# Antibody Fv mutants against an enamine/imine deaminase

The target was an enamine/imine deaminase from Halobacteria.

Target sequence: MEPVTTDDAPSFTDLYSLPIGQGMIHGETLHAVQLAGDPETGEIVGDTMSEQTEQTLDNIEATLEAGGSSFDDVIKVTVYVTDLDSFDAFNDVYEQYVSEPYPVRCVVEVSNLAATAMVEVAVEAAV

Starting Fv, numbered sequentially along each chain: VH: EVQLVQSGAEVKKPGSSVKVSCKASGGTFRKYYISWVRQAPGQGLEWMGVINLLRDITNYAQKFQGRVTITADESTSTAYMELSSLRSEDTAVYYCARRRRNRSESDSWGQGTLVTVSS VL: NFMLTQPHSVSESPGKTVTISCTRSSGSIRDYYVQWYQQRPGSAPTTVIYENNKRPSGVPDRFSGSIDSSSNSASLTISGLKTEDEADYYCQSFGSSLRAMVFGGGTKLTVL

A model of the two together, with the target as the first chain:
Amino acid sequence: MEPVTTDDAPSFTDLYSLPIGQGMIHGETLHAVQLAGDPETGEIVGDTMSEQTEQTLDNIEATLEAGGSSFDDVIKVTVYVTDLDSFDAFNDVYEQYVSEPYPVRCVVEVSNLAATAMVEVAVEAAV
Amino acid sequence: EVQLVQSGAEVKKPGSSVKVSCKASGGTFRKYYISWVRQAPGQGLEWMGVINLLRDITNYAQKFQGRVTITADESTSTAYMELSSLRSEDTAVYYCARRRRNRSESDSWGQGTLVTVSS
Amino acid sequence: NFMLTQPHSVSESPGKTVTISCTRSSGSIRDYYVQWYQQRPGSAPTTVIYENNKRPSGVPDRFSGSIDSSSNSASLTISGLKTEDEADYYCQSFGSSLRAMVFGGGTKLTVL
């Protein structure tokens, strides 16, 4: 297994000594999970779905690039939101990052995410 | 705290081009979104386009696609807006406006540049 | 694509309170930040409210912003009106890209 790290996304290991990696390569797949953390402080950026989605996807994009991948290589996207009523705002921002052929995707509503997060996204990408 | 200083007023003939500059002070220039907004006499505010060097972003309003070019020079912290094939309807005050990416901060506006298109 | 609709003009007496509305035509107002700009004749716009309800340094606390999900609108409220508040006021928000500024048509505030 090969860890992927970047200064362009938050590192909770480096910032807070938490047991949380940024990205991991195993075989031909890169795994990354992000929320709307500020790359320098780890604090959640914004209090709207649109702002948090942009930061979350920027953090994922930075992690993908550090692992030699991109959104064009993403196969699967799993989306956790605290309020599905804001899903259209999530989707409007999301479509700026993906292109055909689209990754498979699921979106689920959860009762809570860490801190003030409204969205958290996990991706699996080819490397 | 950030000041945006634009180039001076210009008088142009129809069919020509104009290039307006917007110099920013303070902060890390490449992290900001620099938008261009115009206002024709007696009219409202109209967004023209945006640049952000950090994300390699340049986007234009559909109305100006093909006539507007927005560029920036990080070494001088200056953004530029060039509008070609000028018409009398392009007579307006042209503003730059700056928003920091990833930080809660109010927008800053340049003082405006009057461009008059007359024959 | 969406529009922001403002009343064309409002008027009120000094010392009173005025509210300027800004209604979003599609997408939820609560999902995108709203800004408010003041523009006096011959001057550049200045920000009086950002991120729905925050005031920049130097803006008096008699300026306040709010959003209302049920009417899909934002409001700028100015209390204790002064004659220097006479200006044009624009709301502004974002769509999917968070790059394009979308402006309302503007509201002329007259202080009688």

Every structure and binding effect here was computed rather than measured, so take each as a prediction.

## Heavy-chain Asn102→Phe

With heavy-chain Asn102→Phe, the complex was predicted to form less readily than with the starting design, which remained the incumbent. This CDR-H3 asparagine had only grazed target Asp38, Val45 and Gln55, and the mutant could not be placed reliably on the target. A bulky, nonpolar ring probably suited that largely polar patch poorly.

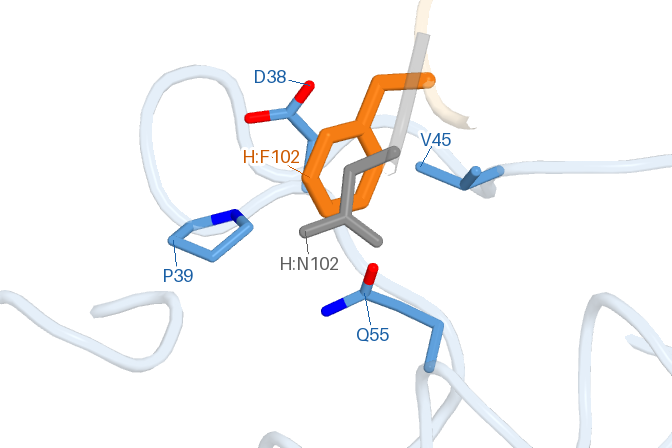
Heavy-chain Asn102→Phe beside target Asp38, Pro39, Val45 and Gln55, with the old side chain gray, the new one orange and target residues blue. Here and below, any dashes link polar atoms that lie close in one sampled model; the text follows the consensus of the predictions, so the two can differ.

## Light-chain Arg99→Leu

When light-chain Arg99→Leu was applied, predicted binding went up, and the mutant became the incumbent. Neither side chain held a steady target contact from this CDR-L3 position, but neighboring light-chain Leu98 traded its packing against target Glu51 for Val93. The benefit may have come from the loop settling differently, though the contacts did not establish that.

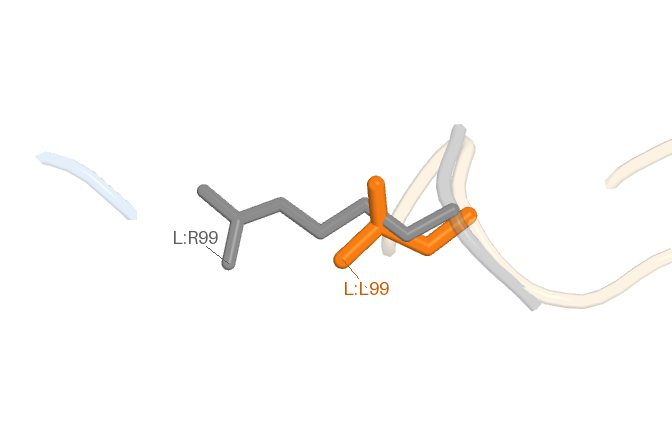
Light-chain Arg99→Leu, with no target residue near enough to be drawn.

## Heavy-chain Arg100→Pro + Arg103→Lys

In the heavy-chain Arg100→Pro + Arg103→Lys mutant, modeled binding was far weaker than in the incumbent. Within CDR-H3, Arg103 had formed a salt bridge with target Glu40, while Arg100 had no lasting partner on the target. The mutant found no dependable binding position. Proline may have distorted the loop, or the shorter lysine may have missed the bridge, but the pair could not separate these effects.

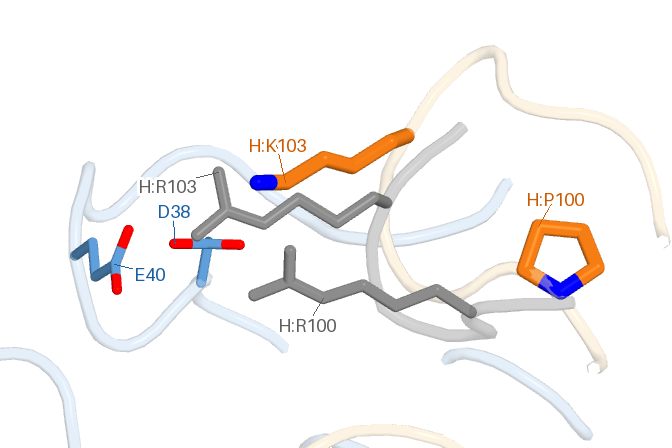
Heavy-chain Arg100→Pro + Arg103→Lys with target Asp38 and Glu40.

## Light-chain Tyr33→Lys + Leu98→Ile

After light-chain Tyr33→Lys + Leu98→Ile, the complex was expected to form far less readily. The CDR-L1 tyrosine had hydrogen-bonded to target Asp47, including its backbone, and rested against Asp47, Thr48 and Glu51. The CDR-L3 leucine had lain against target Ser50, Glu54 and Val93.

No convincing arrangement emerged for the mutant. Lysine matched the local negative charge but lacked the flat ring, and isoleucine branched closer to the backbone, so either could have spoiled the fit.

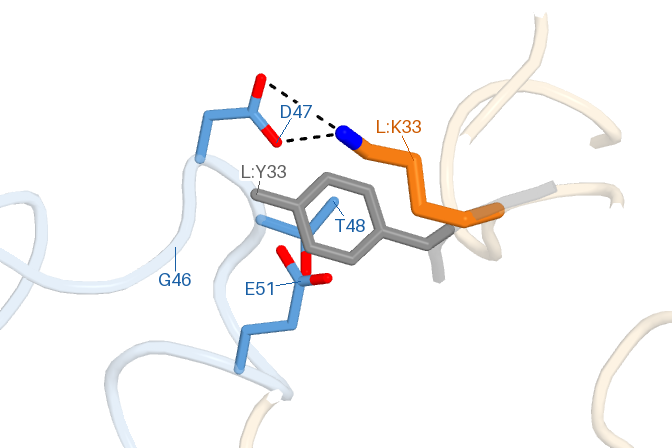
Light-chain Tyr33→Lys with target Gly46, Asp47, Thr48 and Glu51.

## Heavy-chain Arg55→Asp + light-chain Tyr32→Phe

Applying heavy-chain Arg55→Asp + light-chain Tyr32→Phe sent predicted binding sharply down. The CDR-H2 arginine had made a salt bridge with target Asp58 and a hydrogen bond to Tyr97, while the CDR-L1 tyrosine had leaned on target Ser50 and Ala89. The mutant's placement was uncertain. An aspartate facing an acidic helix would plausibly be repelled, although the tyrosine's lost hydroxyl could also have mattered.

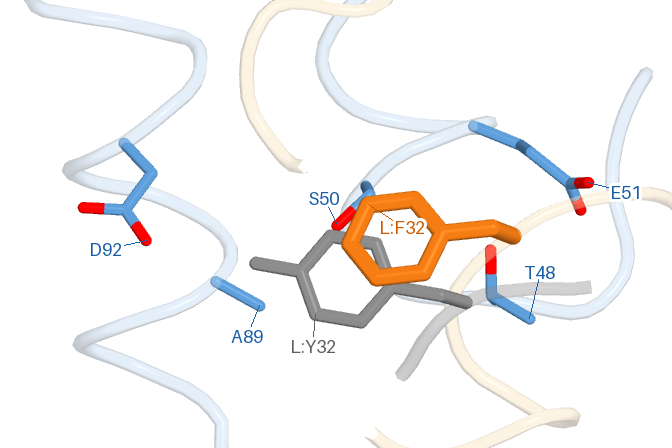
Light-chain Tyr32→Phe with target Thr48, Ser50, Glu51, Ala89 and Asp92.

## Light-chain Tyr32→Leu

In the light-chain Tyr32→Leu mutant, the computed hold on the target was far weaker than the incumbent's. The tyrosine had covered target Ser50 and Ala89, and without it no well-defined complex appeared. Those small residues on two helices seemed to offer a surface that a broad ring could span better than a shorter, branched side chain.

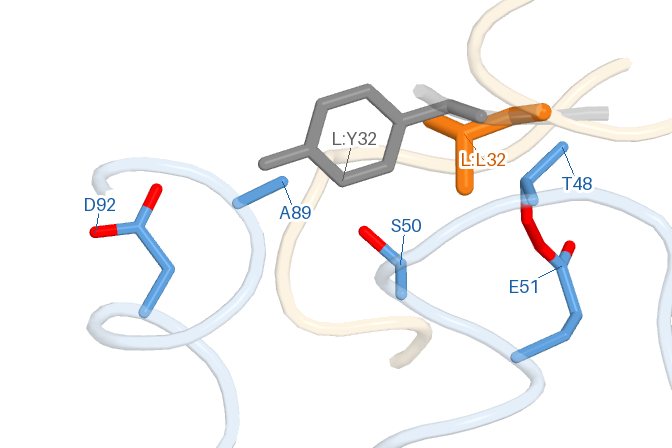
Light-chain Tyr32→Leu with target Thr48, Ser50, Glu51, Ala89 and Asp92.

## Heavy-chain Arg55→Tyr

With heavy-chain Arg55→Tyr, the complex was predicted to form far less readily. Arginine had linked target Asp58 and Tyr97, whereas the mutant gave no trustworthy contacts to inspect. Tyrosine was also large and able to hydrogen-bond, which suggested that the position needed arginine's positive charge or flexible reach.

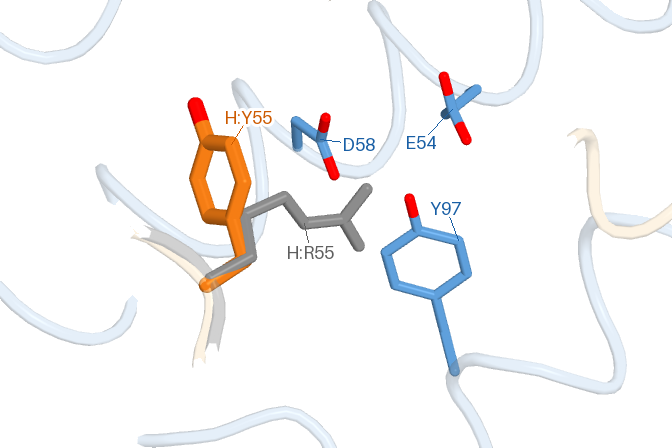
Heavy-chain Arg55→Tyr, laid onto the earlier design's pose, with target Glu54, Asp58 and Tyr97.

## Heavy-chain Asn52→Asp

When heavy-chain Asn52→Asp was applied, predicted binding rose sharply, and this mutant, still carrying light-chain Leu99, became the incumbent. Neither residue at this CDR-H2 position steadily touched the target, so the visible changes lay elsewhere. Heavy-chain Tyr33 gained a hydrogen bond and packing with target Glu54. Heavy-chain Arg55 gave up its salt bridge with target Asp58 and hydrogen-bonded to the backbone of Gln96, while light-chain Ser96 eased away from target Asp92.

The aspartate may have helped organize nearby binder side chains, an indirect role that would explain why adding an acid helped against an acidic surface.

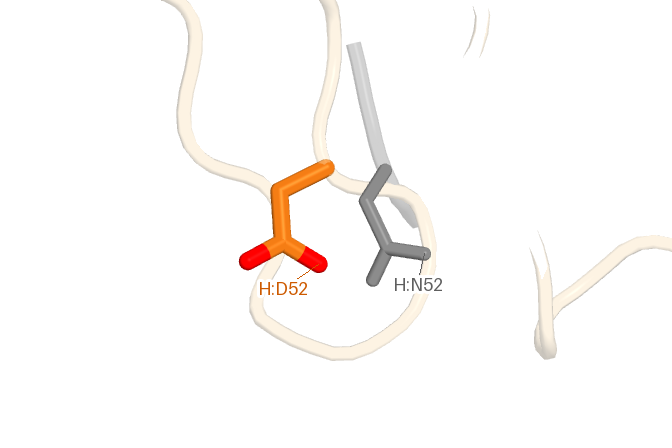
Heavy-chain Asn52→Asp, with the old binder laid onto the new pose and no target residue near enough to be drawn.

## Light-chain Tyr32→Glu

In the light-chain Tyr32→Glu mutant, modeled binding was far weaker than in the new incumbent. By now the tyrosine hydrogen-bonded to target Asp92 as well as covering Ser50 and Ala89. The mutant had no clear seat on the target. Like leucine, glutamate removed the ring, and it probably added repulsion from target Asp92.

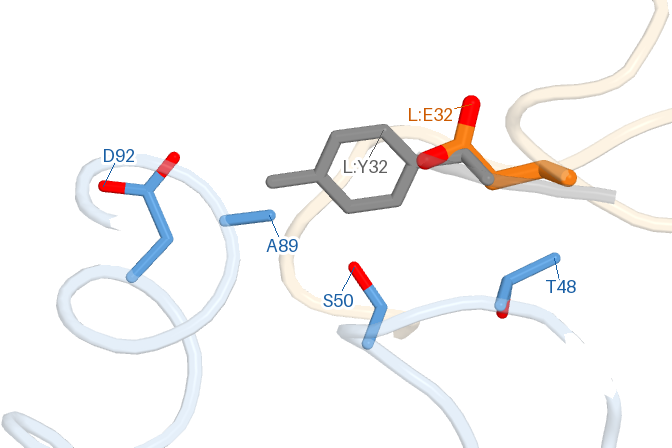
Light-chain Tyr32→Glu with target Thr48, Ser50, Ala89 and Asp92.

## Heavy-chain Arg103→Lys + light-chain Ser97→Gly

After heavy-chain Arg103→Lys + light-chain Ser97→Gly, the complex was expected to form more readily, and both mutations joined the incumbent. The arginine had by then only brushed target Asp38, Glu40 and Val45, and lysine brushed just Val45. In CDR-L3, serine's packing against target Gln96 gave way to a hydrogen bond from the glycine backbone to target Asp92.

Glycine's flexibility may have permitted that bond, but neither mutation was tested alone. Lysine's presence here also cast suspicion on the earlier heavy-chain Pro100, although the background had changed.

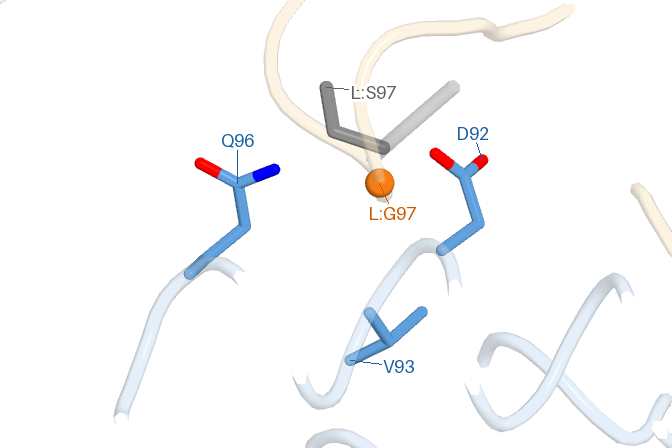
Light-chain Ser97→Gly with target Asp92, Val93 and Gln96.

## Light-chain Leu98→Gly

Applying light-chain Leu98→Gly made predicted binding fall steeply. Leucine had nestled against target Ser50, Glu51 and Glu54, whereas glycine scarcely reached Ser50. The losses spread: heavy-chain Arg101 lost its salt bridge with target Glu54, and backbone hydrogen bonds disappeared between light-chain Asp31 and target Ser50 and between light-chain Gly97 and target Asp92. Leucine's bulk apparently braced contacts across several loops.

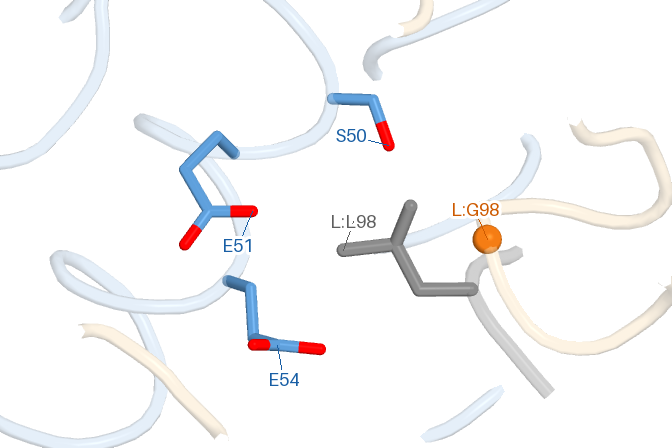
Light-chain Leu98→Gly with target Ser50, Glu51 and Glu54.

## Heavy-chain Arg55→Leu + light-chain Leu99→Gly

In the heavy-chain Arg55→Leu + light-chain Leu99→Gly mutant, the computed association was far weaker than in the incumbent. At this stage the arginine formed a salt bridge with target Glu61, hydrogen-bonded to the Gln96 backbone and lay against Tyr97. Light-chain Leu99 had also come to rest on target Gln96. The mutant's binding geometry was unresolved, perhaps because both chains had lost their grip on the same helix.

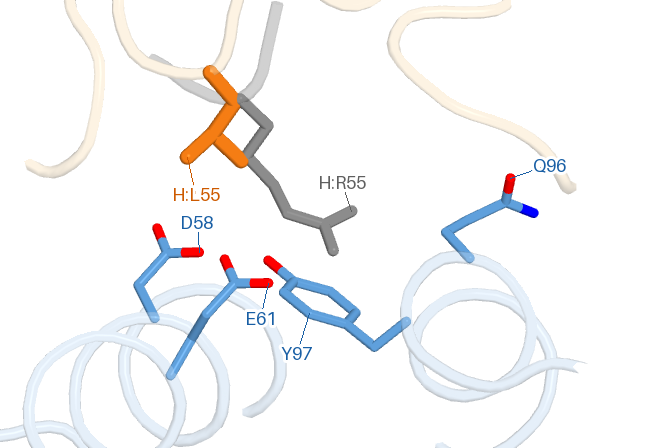
Heavy-chain Arg55→Leu, laid onto the earlier design's pose, with target Asp58, Glu61, Gln96 and Tyr97.

## Heavy-chain Arg101→Lys + light-chain Gly97→Met

With heavy-chain Arg101→Lys + light-chain Gly97→Met, the complex was predicted to form far less readily. The CDR-H3 arginine had bridged target Glu54 and Asp58 and hydrogen-bonded to Tyr97. Lysine kept only the Asp58 bridge, probably because its single amine could not span the partners of a broad guanidinium group.

Methionine, meanwhile, lost glycine's backbone bond to target Asp92, and light-chain Leu99 came off target Gln96. Either mutation could have driven the decline.

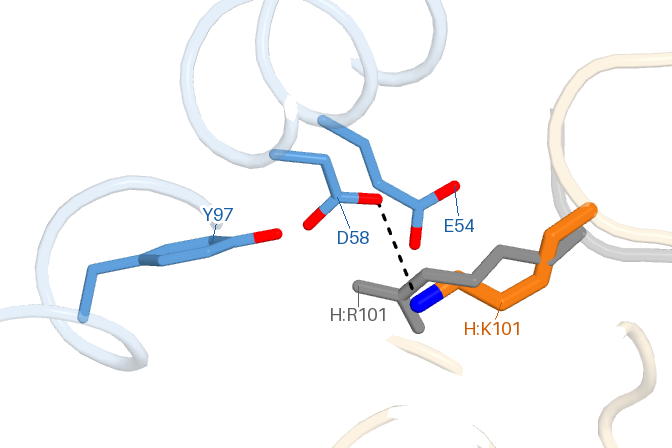
Heavy-chain Arg101→Lys with target Glu54, Asp58 and Tyr97.

## Light-chain Ser96→Lys + Leu98→Asn

When light-chain Ser96→Lys + Leu98→Asn was applied, predicted binding went down. Serine had only skimmed target Asp92 and Gln96, and lysine added a backbone hydrogen bond to Asp92. Asparagine touched and hydrogen-bonded to target Ser50 but lacked leucine's packing against Glu51 and Glu54, and heavy-chain Arg101 again lost its bridge to target Glu54. The new polar bonds apparently did not repay those losses.

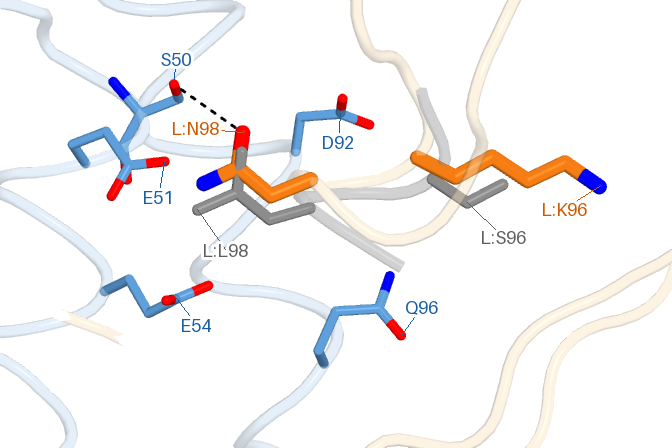
Light-chain Ser96→Lys + Leu98→Asn with target Ser50, Glu51, Glu54, Asp92 and Gln96.

## Heavy-chain Tyr33→Ser + light-chain Leu98→His

In the heavy-chain Tyr33→Ser + light-chain Leu98→His mutant, modeled binding was far weaker than in the incumbent. Serine in CDR-H1 kept neither the tyrosine's hydrogen bond nor its packing with target Glu54. Histidine retained leucine's packing partners and added hydrogen bonds to target Glu51 and Glu54, while heavy-chain Arg99 gained a salt bridge with that same Glu54.

The contacts alone did not explain so large a drop. Losing the tyrosine ring or burying a polar histidine might have outweighed the gains.

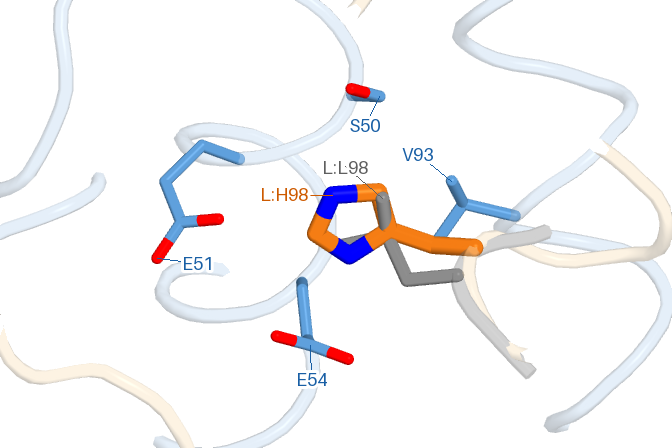
Light-chain Leu98→His with target Ser50, Glu51, Glu54 and Val93.

## Heavy-chain Arg55→Glu

After heavy-chain Arg55→Glu, the complex was expected to form far less readily. Arginine had engaged target Glu61, Gln96 and Tyr97, and the mutant could not be positioned with any certainty. Reversing the charge near target Asp58 and Glu61 probably turned attraction into repulsion, consistent with the poor showing of every mutant lacking this arginine.

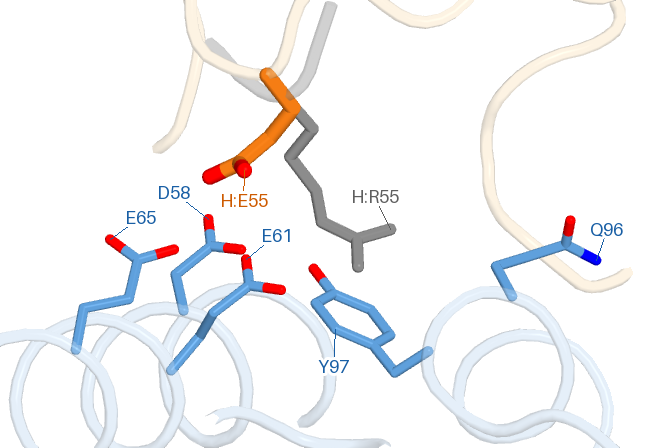
Heavy-chain Arg55→Glu, laid onto the earlier design's pose, with target Asp58, Glu61, Glu65, Gln96 and Tyr97.

## What the target wanted from a binder

The best design overall carried heavy-chain Asn52→Asp + Arg103→Lys and light-chain Ser97→Gly + Arg99→Leu. It was predicted to bind far better than the start, through a confidently modeled interface.

Final Fv: VH: EVQLVQSGAEVKKPGSSVKVSCKASGGTFRKYYISWVRQAPGQGLEWMGVIDLLRDITNYAQKFQGRVTITADESTSTAYMELSSLRSEDTAVYYCARRRRNKSESDSWGQGTLVTVSS VL: NFMLTQPHSVSESPGKTVTISCTRSSGSIRDYYVQWYQQRPGSAPTTVIYENNKRPSGVPDRFSGSIDSSSNSASLTISGLKTEDEADYYCQSFGSGLLAMVFGGGTKLTVL

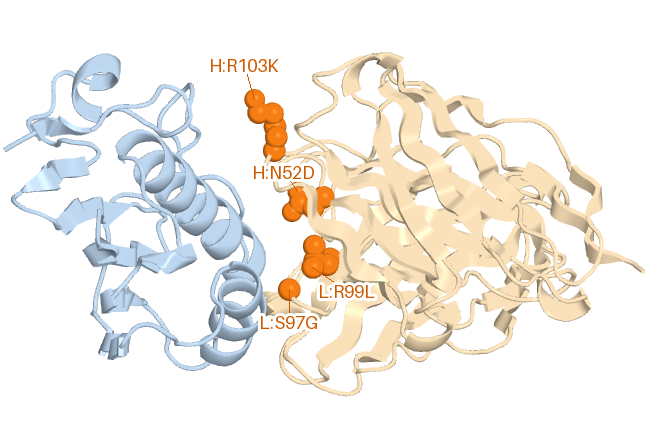
The whole final complex, with the target pale blue, the binder pale orange and side chains that differ from the start as orange spheres.

On the heavy chain, the predictions favored arginines facing the target's acidic helix: Arg55 toward target Glu61, and Arg101 toward target Glu54 and Asp58, both also reaching target Tyr97. They favored heavy-chain Asp52 in a supporting role, with heavy-chain Tyr33 meeting target Glu54 and a small, polar Asn102 beside target Gln55 and Asp58.

On the light chain, they favored shape and packing: Tyr32 over target Ser50 and Ala89, Tyr33 on the target's Asp47 loop, and leucines at positions 98 and 99. Light-chain Gly97 offered its backbone to target Asp92, although its benefit was never isolated. Heavy-chain Lys31 and light-chain Arg30 formed salt bridges with target Glu40 and Asp83, respectively, and light-chain Asp31 hydrogen-bonded to target Ser50 and Ser86, but none of these was varied.

The predictions argued against neutral or acidic residues at heavy-chain 55, a bulky ring at heavy-chain 102, losing the ring at light-chain 32, and stripping the side chain from light-chain 98. Extra hydrogen bonds did not rescue the mutants that gave up this packing.